User: A proline sits within a strand at the site of interest on pilin, the type 1 fimbria component protein of Enterobacterales. What does this surface want from a 92-residue minibinder?

Target: MKMKLSNIALATMMAVFSFSVFDAQATDTHNGTVTFNGKIIDTPCSVSQDDLAQTIEFGEISKTVLEGGGTSVIKPFDITLKDCSIETSTSAKVVFSGGTAAGTNNKLLALHGTAGGAGIAVLYSGEKVSFDGATAAVSNYKLVNGDNTLSFTSYVQKLPTDTDVTTGNFESTANFVISYE

Starting binder: DKKEKLKKLSKESKEAFKEFLEFIKENYPNSEIKILDGYYLEFEEENKKEGERLHRAFIQEILQKYIKAGLLDQEKVNKMSLKEKAELLEKL

In silico complex, binder last:
């Protein structure tokens, strides 16, 4: 009873719809997609996609300021550990990795592009992080239930070498790993 | 000894805050900035989000010096709001 009506109606609609769809696709249509992404994790906290993939814009930086020992405008960024539950884990650690400029003890990211003679520092609580992929930038951060915000700053500075600053565009990428204890 | 560390850090924090305010004025020149309780700032314009992030980073940098000196407890500080952290600094 239910199967007879549903099967007949579904088959008829599919045949008619298929024929109509072929005709419609040959003319004025827009075909688009909506992509839904996410990750279900087994960690004490979650991190938003916006925080996992951030872009920091320094804008224009004076060569003269860098040559004089100054820096770019300081640009902050946060990583928020959201909805933390501290029942099994009570602390967090953050490690950065990236391509560093030679002679900087892994403390300055190298610039990629046409600019040179400068590098990017990232700081946590006033201390430059290492981009070696091993040294904790944030060690033993005591978590609280709910949201925990890790606050960083960044800036561009002249390399400590005798290399002159050269004008141009640049970009750099660093990766970070958050682990829990 | 503990009182000496506290006096040194308190003096350094006040000087650092003056430098921080100068930085904000230079880089956000038309910002409406309200200094509510010495160390607490409110931003009311287009750069509010970035200004608040800078403020939070500054307050955390200063408090971390007290924690490293053994004058404050990391876990207790982490439970505080930004306003509570700024109020704590004013008392120190």
């Amino acid at each position: 009873m239910k199967m007879k009506l549903s099967n007949i109606a579904l088959a008829t609609m599919m045949a008619v719809f298929s024929f109509s769809v072929f005709d419609a696709q040959a003319t004025d249509t827009h075909n688009g997609t909506v992509t839904f992404n996410g990750k279900i994790i087994d960690t004490p906290c979650s991190v938003s996609q916006d925080d996992l993939a951030q872009t920091i814009e320094f804008g224009e930086i004076s060569k003269t300021v860098l040559e004089g020992g100054g820096t770019s405008v300081i640009k902050p960024f946060d990583i928020t550990l959201k909805d933390c539950s501290i029942e099994t884990s009570t602390s967090a650690k953050v490690v950065f990795s990236g391509g560093t400029a030679a002679g900087t003890n892994n403390k300055l990211l190298a610039l990629h592009g046409t600019a040179g003679g400068a590098g990017i520092a990232v700081l946590y609580s006033g201390e430059k992080v290492s981009f070696d992929g091993a040294t904790a930038a944030v060690s033993n951060y005591k978590l609280v239930n709910g949201d925990n915000t890790l606050s960083f700053t960044s800036y561009v500075q002249k390399l400590p070498t005798d290399t002159d600053v050269t004008t141009g565009n640049f970009e750099s990428t660093a990766n970070f790993v958050i682990s829990y204890e | 000894d503990k009182k000496e560390k506290l006096k040194k850090l308190s003096k350094e924090s006040k000087e650092a805050f003056k430098e921080f305010l100068e930085f904000i004025k230079e880089n956000y020149p038309n910002s409406e900035i309200k200094i509510l309780d010495g160390y607490y700032l409110e931003f009311e314009e287009e750069n509010k989000k970035e200004g608040e992030r800078l403020h939070r980073a500054f307050i955390q940098e200063i408090l971390q010096k007290y924690i490293k000196a053994g004058l404050l407890d990391q876990e207790k500080v982490n439970k505080m709001s930004l306003k509570e952290k700024a109020e704590l600094l004013e008392k120190l």

Reply: Each trial tests swaps against the parent, the best design so far. All structures and binding outcomes here are computed from a model of the interface, and none is measured.

User: So if I introduce K68H into the binder, does binding go down?

Reply: Yes, predicted binding drops. Neither the start nor this helix 2 variant has a reliable placement on the target, so contacts cannot explain why. The start remains the parent.

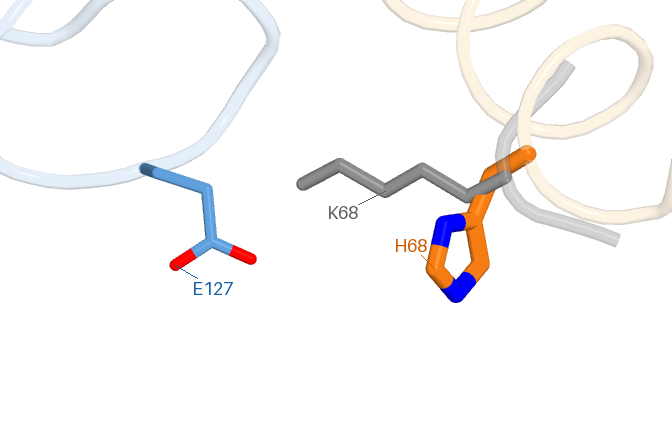
K68H is shown with target E127, with the old side chain gray, the new one orange and the target blue. Throughout, dashed lines are the polar contacts of just the one model drawn; the discussion ignores those that don't recur across predictions.

User: What is the expected effect of N27Q/R53M?

Reply: It is expected to enhance binding greatly, and the pair carries forward. The binder now docks in a defined way. In helix 1, Q27 rests against target V73 and hydrogen bonds to the backbone of target I74. In helix 2, M53 lies across target strand residues P76, F77 and D78. Glutamine's extra reach and methionine's flexible, nonpolar chain plausibly suit these spots, though neither swap is tested alone.

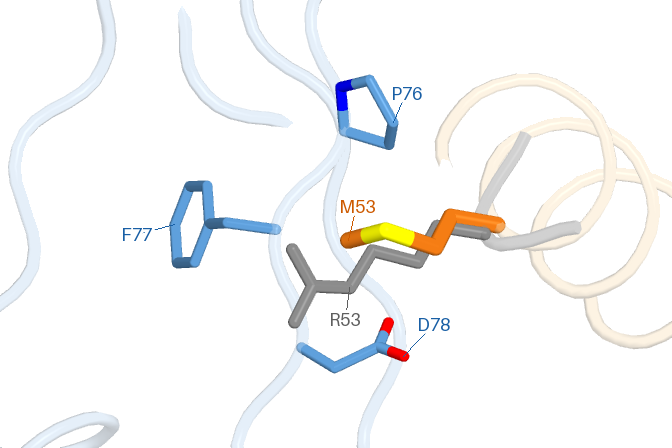
R53M is shown with target P76, F77 and D78.

User: What's the likely effect of L54P/A57V/Q74P?

Reply: Likely a large loss in binding, so the parent stays. In the parent, L54 nestles against target I74 and P76, A57 grazes target S151 and T153, and Q74 in helix 3 meets target K142 and hydrogen bonds to its backbone. The variant has no dependable placement. Prolines may disrupt both helices, but the blame cannot be divided.

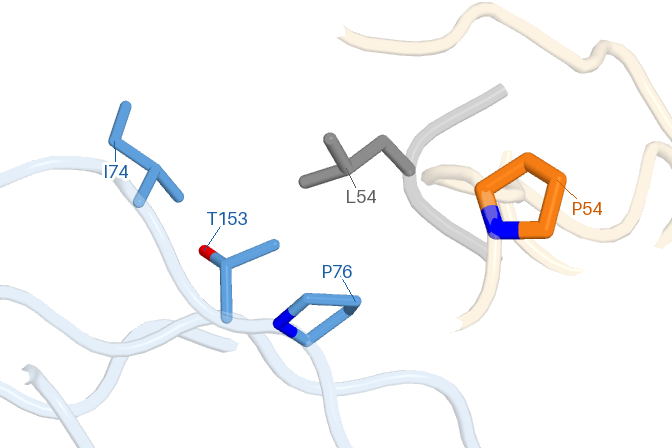
L54P is overlaid on the parent's pose, with target I74, P76 and T153.

User: Can I order F23K without worrying about losing binding?

Reply: Going by the prediction, yes: binding should improve, and K23 is kept. In helix 1, F23 presses against target I74, whereas the lysine only brushes it here. Lighter contact does not explain a gain, although lysine may suit a partly exposed position better than an aromatic ring.

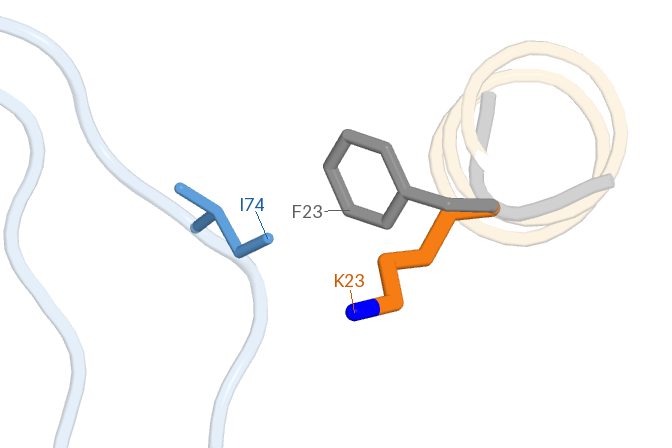
F23K is shown with target I74.

User: Judge the E61N/K79V variant: does binding drop?

Reply: Yes, modelled binding drops, and both swaps are discarded. Binder position 61 still meets target loop residues S125 and G126, and position 79 still meets target V144. Each swap removes a charge and shortens a side chain, but the unchanged partners leave the cause unclear.

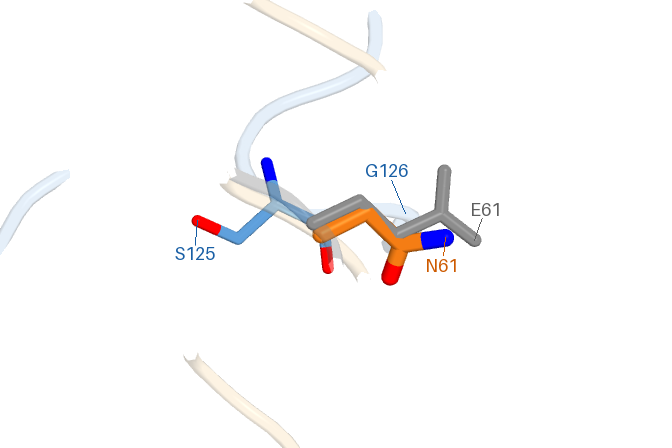
E61N is shown with target S125 and G126.

User: If Q27H/K79Y were adopted, would it be worth keeping?

Reply: No, predicted binding declines sharply. Binder H27 keeps target V73 but loses both the packing and the backbone hydrogen bond that glutamine makes with target I74. Binder Y79 touches target V144, as lysine does. The rigid histidine ring may be unable to place a donor where glutamine does, though the tyrosine could also contribute.

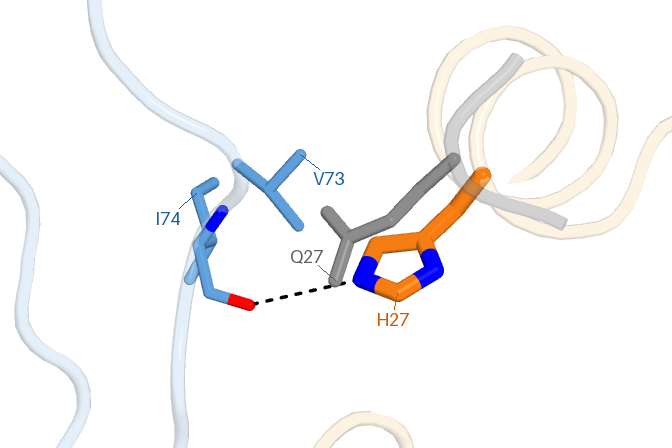
Q27H is shown with target V73 and I74.

User: If I introduce N78Y, does binding go down?

Reply: Yes, it is predicted to drop, so N78 stays. This helix 3 asparagine sits against target Y141 and hydrogen bonds to the backbone of target K142. Tyrosine touches both loop residues but makes no such bond, suggesting that bulk is a poor substitute for a small, well-placed amide.

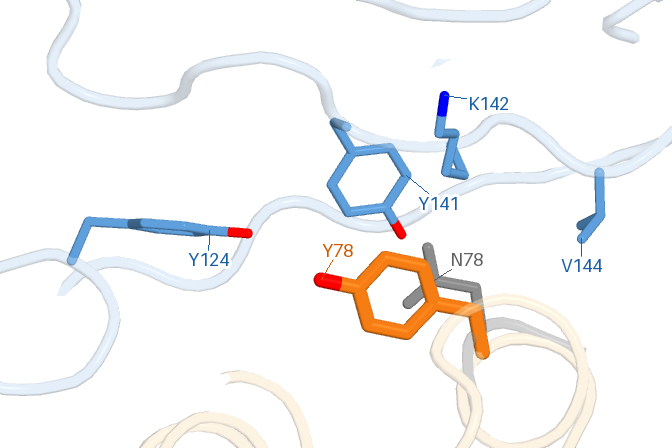
N78Y is shown with target Y124, Y141, K142 and V144.

User: In short, what should I expect from Q74A?

Reply: It is expected to enhance binding, and A74 joins the parent. In the current parent, Q74 leans on target K142 without the hydrogen bond seen earlier, and alanine preserves that contact. Alanine favors helices and has no flexible chain to immobilize, which may make the same contact less costly.

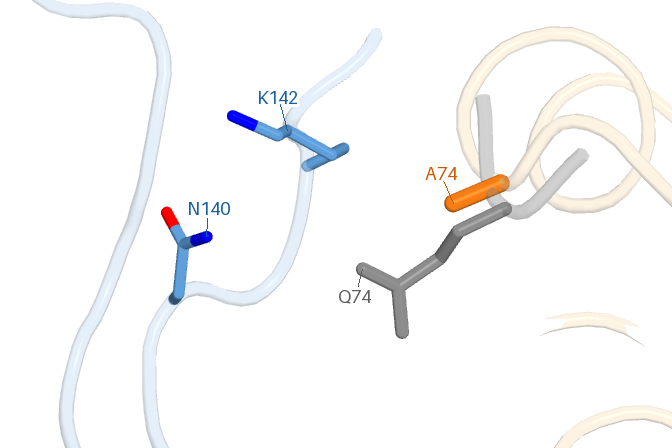
Q74A is shown with target N140 and K142.

User: What's the likely effect of Q27F/Q60E/E75Q?

Reply: Likely a loss in binding, leaving the parent unchanged. Binder F27 still covers target V73 and I74, but its ring cannot supply the hydrogen bond. Binder positions 60 and 75 trade glancing contacts for hydrogen bonds, to target S151 and the backbone of target L143 respectively. Meanwhile, binder K23 loses target I74 and binder Q64 loses target S125. The new bonds apparently fail to offset these losses.

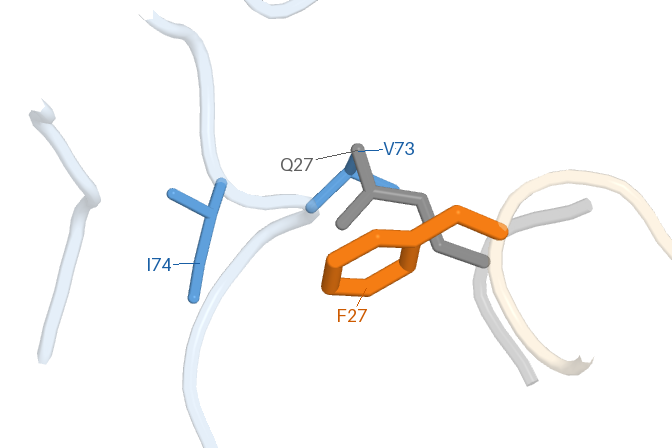
Q27F is shown with target V73 and I74.

User: Can I order Y40L/Q64D/K79R without risking binding?

Reply: Yes, as far as predictions go: binding should improve, and all three carry forward. Binder D64 keeps glutamine's contact with target S125 and adds a hydrogen bond, a natural role for a carboxylate beside serine. Binder R79 lies against target V144 as lysine does, while position 40, in strand 2, has no lasting target contact either way. The new bond is a plausible cause, but no variant isolates it.

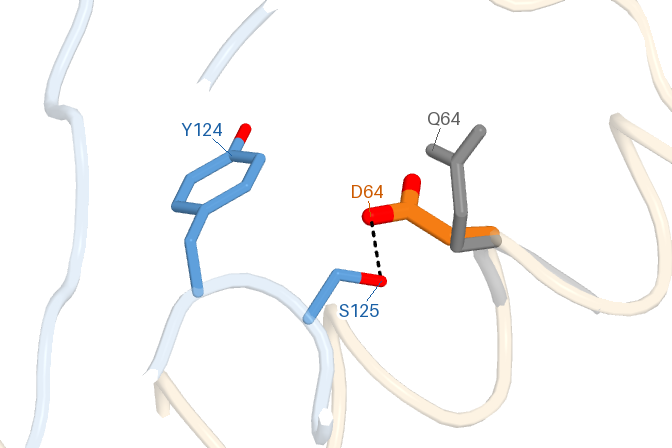
Q64D is shown with target Y124 and S125.

User: Judge K23R/L54G/A74K: does binding drop?

Reply: Yes, computed binding falls steeply, and the parent stands. Its K23 touches target I74, its L54 target I74 and P76, and its A74 target K142, whereas the variant cannot be placed reliably. Glycine removes leucine's nonpolar surface and can loosen a helix, though the other swaps may matter too.

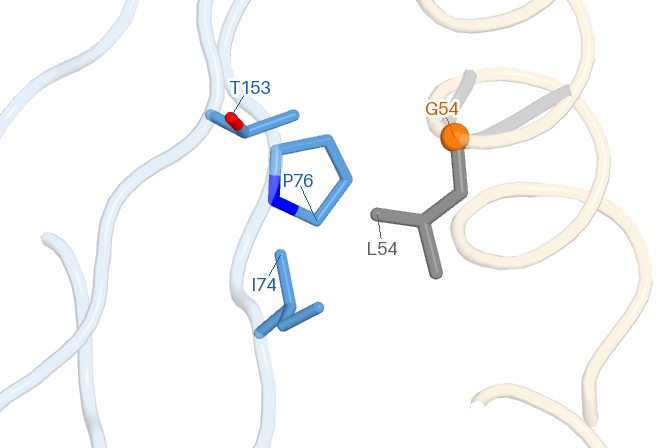
L54G is overlaid on the parent's pose, with target I74, P76 and T153.

User: Would K23V/L54W/N78M be worth keeping?

Reply: No, predicted binding declines greatly, and no convincing docking remains. Tryptophan may be too large for leucine's place against target I74 and P76, and methionine lacks the amide that bonds to the backbone of target K142. Valine also replaces a lysine that touches target I74, so no single swap can be blamed.

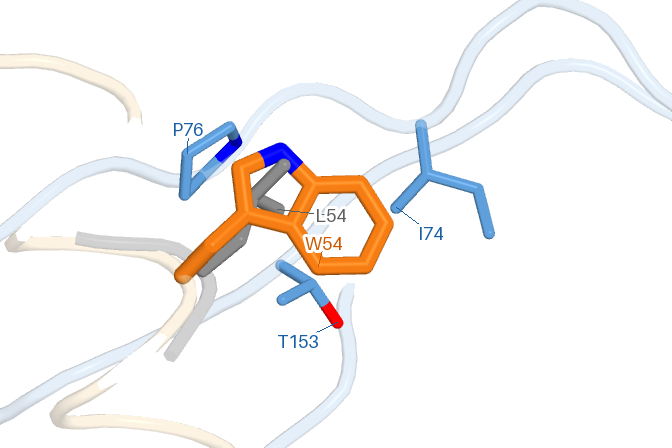
L54W is shown with target I74, P76 and T153.

User: So if I introduce Q27I/N78L/R79E, does binding go down?

Reply: Yes, it drops heavily in the prediction, and the parent is retained. Binder I27 keeps only target V73, and binder L78 touches target Y141 and K142, but both hydrogen bonds to the target backbone vanish. Binder E79 only skims target V144, and binder A74 loses target K142. This fits a need for the two amides, although the charge reversal may add to the damage.

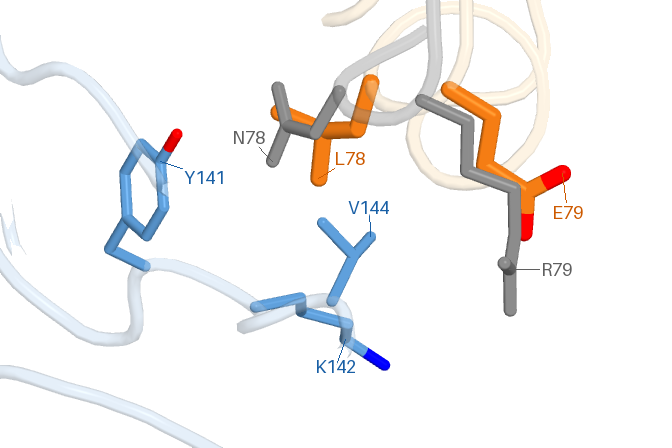
N78L/R79E is shown with target Y141, K142 and V144.

User: What is the expected effect of E50D?

Reply: It is expected to diminish binding, so E50 stays. Either acid, from helix 2, forms a salt bridge with target K75 and touches target P76, so the contacts do not explain the loss. Glutamate's extra methylene may simply allow a more comfortable reach.

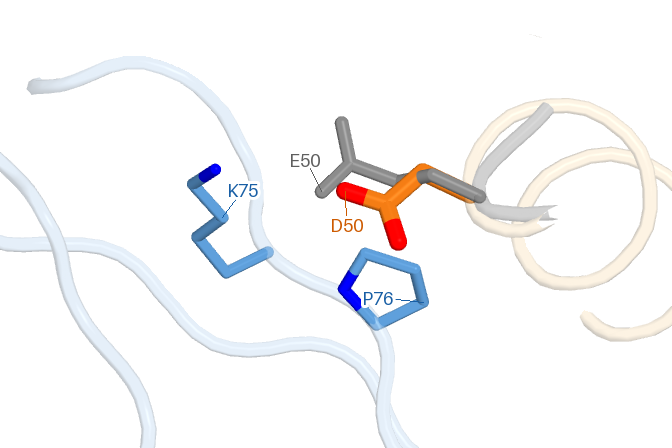
E50D is shown with target K75 and P76.

User: What's the likely effect of K23M/Q27N/L54D?

Reply: Likely a large loss in binding, and none is kept. All three parent residues touch target I74, and the variant has no trustworthy placement. Aspartate puts a charge where leucine meets nonpolar side chains, and asparagine may fall short of glutamine's hydrogen bond, but these effects cannot be separated from that of K23M.

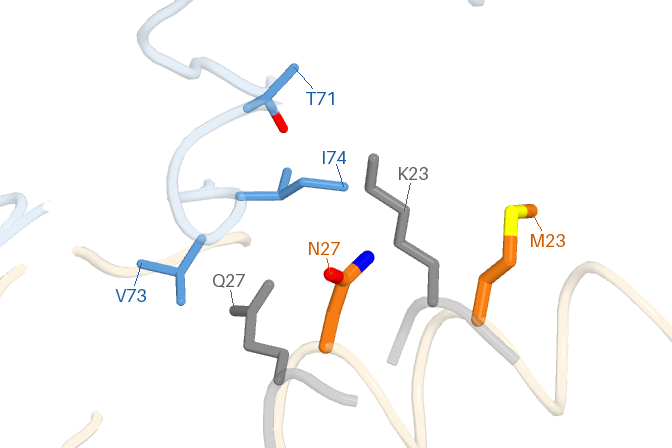
Q27N/K23M is overlaid on the parent's pose, with target T71, V73 and I74.

User: If H55Q/E90K were adopted, would it be worth keeping?

Reply: Not especially; predicted binding barely changes, and the parent stays. Binder positions 55, in helix 2, and 90, in helix 4, make no persistent target contact before or after, which fits their small effect.

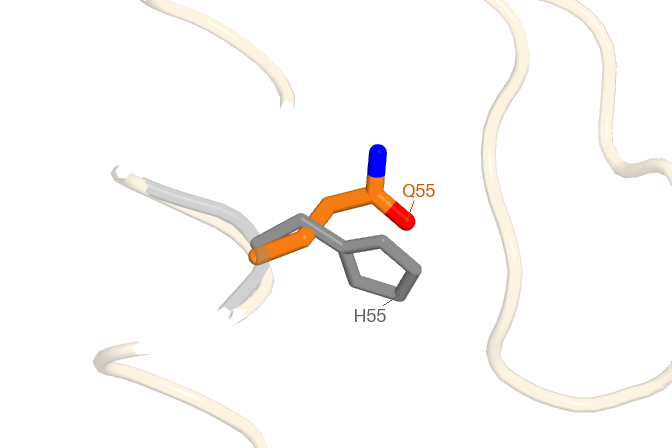
H55Q is shown with no target residue near enough to draw.

User: Which design is best overall, and what does this target want?

Reply: The best carries F23K/N27Q/Y40L/R53M/Q64D/Q74A/K79R, with a confidently modelled interface and far better predicted binding than the start.

Its sequence: DKKEKLKKLSKESKEAFKEFLEKIKEQYPNSEIKILDGYLLEFEEENKKEGEMLHRAFIQEILDKYIKAGLLDAEKVNRMSLKEKAELLEKL

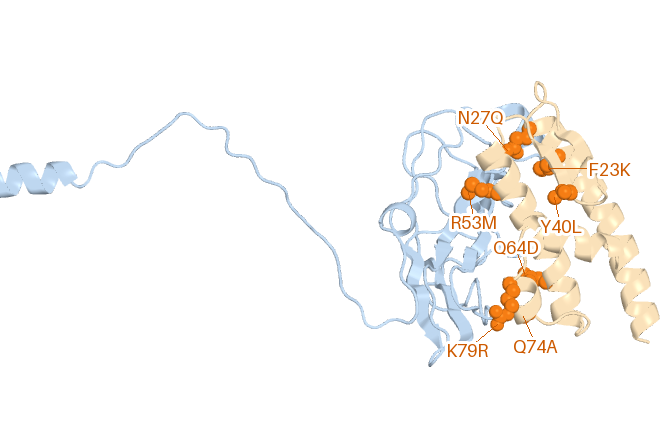
The whole final complex shows the target in pale blue and the binder in pale orange, with side chains that differ from the start as orange spheres.

The predictions favor medium-sized nonpolar side chains around target P76, with binder M53 extending across target F77 and D78, and binder L54 reaching target I74. Salt bridges flank this patch, from binder E50 to target K75 and from binder R56 to target D78.

They also favor amides that hydrogen bond to the target's loop backbone: binder Q27 to target I74, and binder N78 to target K142. Lysine is preferred to phenylalanine at binder position 23, and alanine to glutamine at 74. Binder E61 and D64 at target S125, and binder R79 at target V144, complete the interface, though their support comes only from combined swaps.

The predictions disfavor shortening E50 or replacing either amide with a ring or a nonpolar chain. They also argue for leaving L54 alone, since every variant with proline, glycine, tryptophan or aspartate there, always alongside other swaps, loses its defined placement on the target.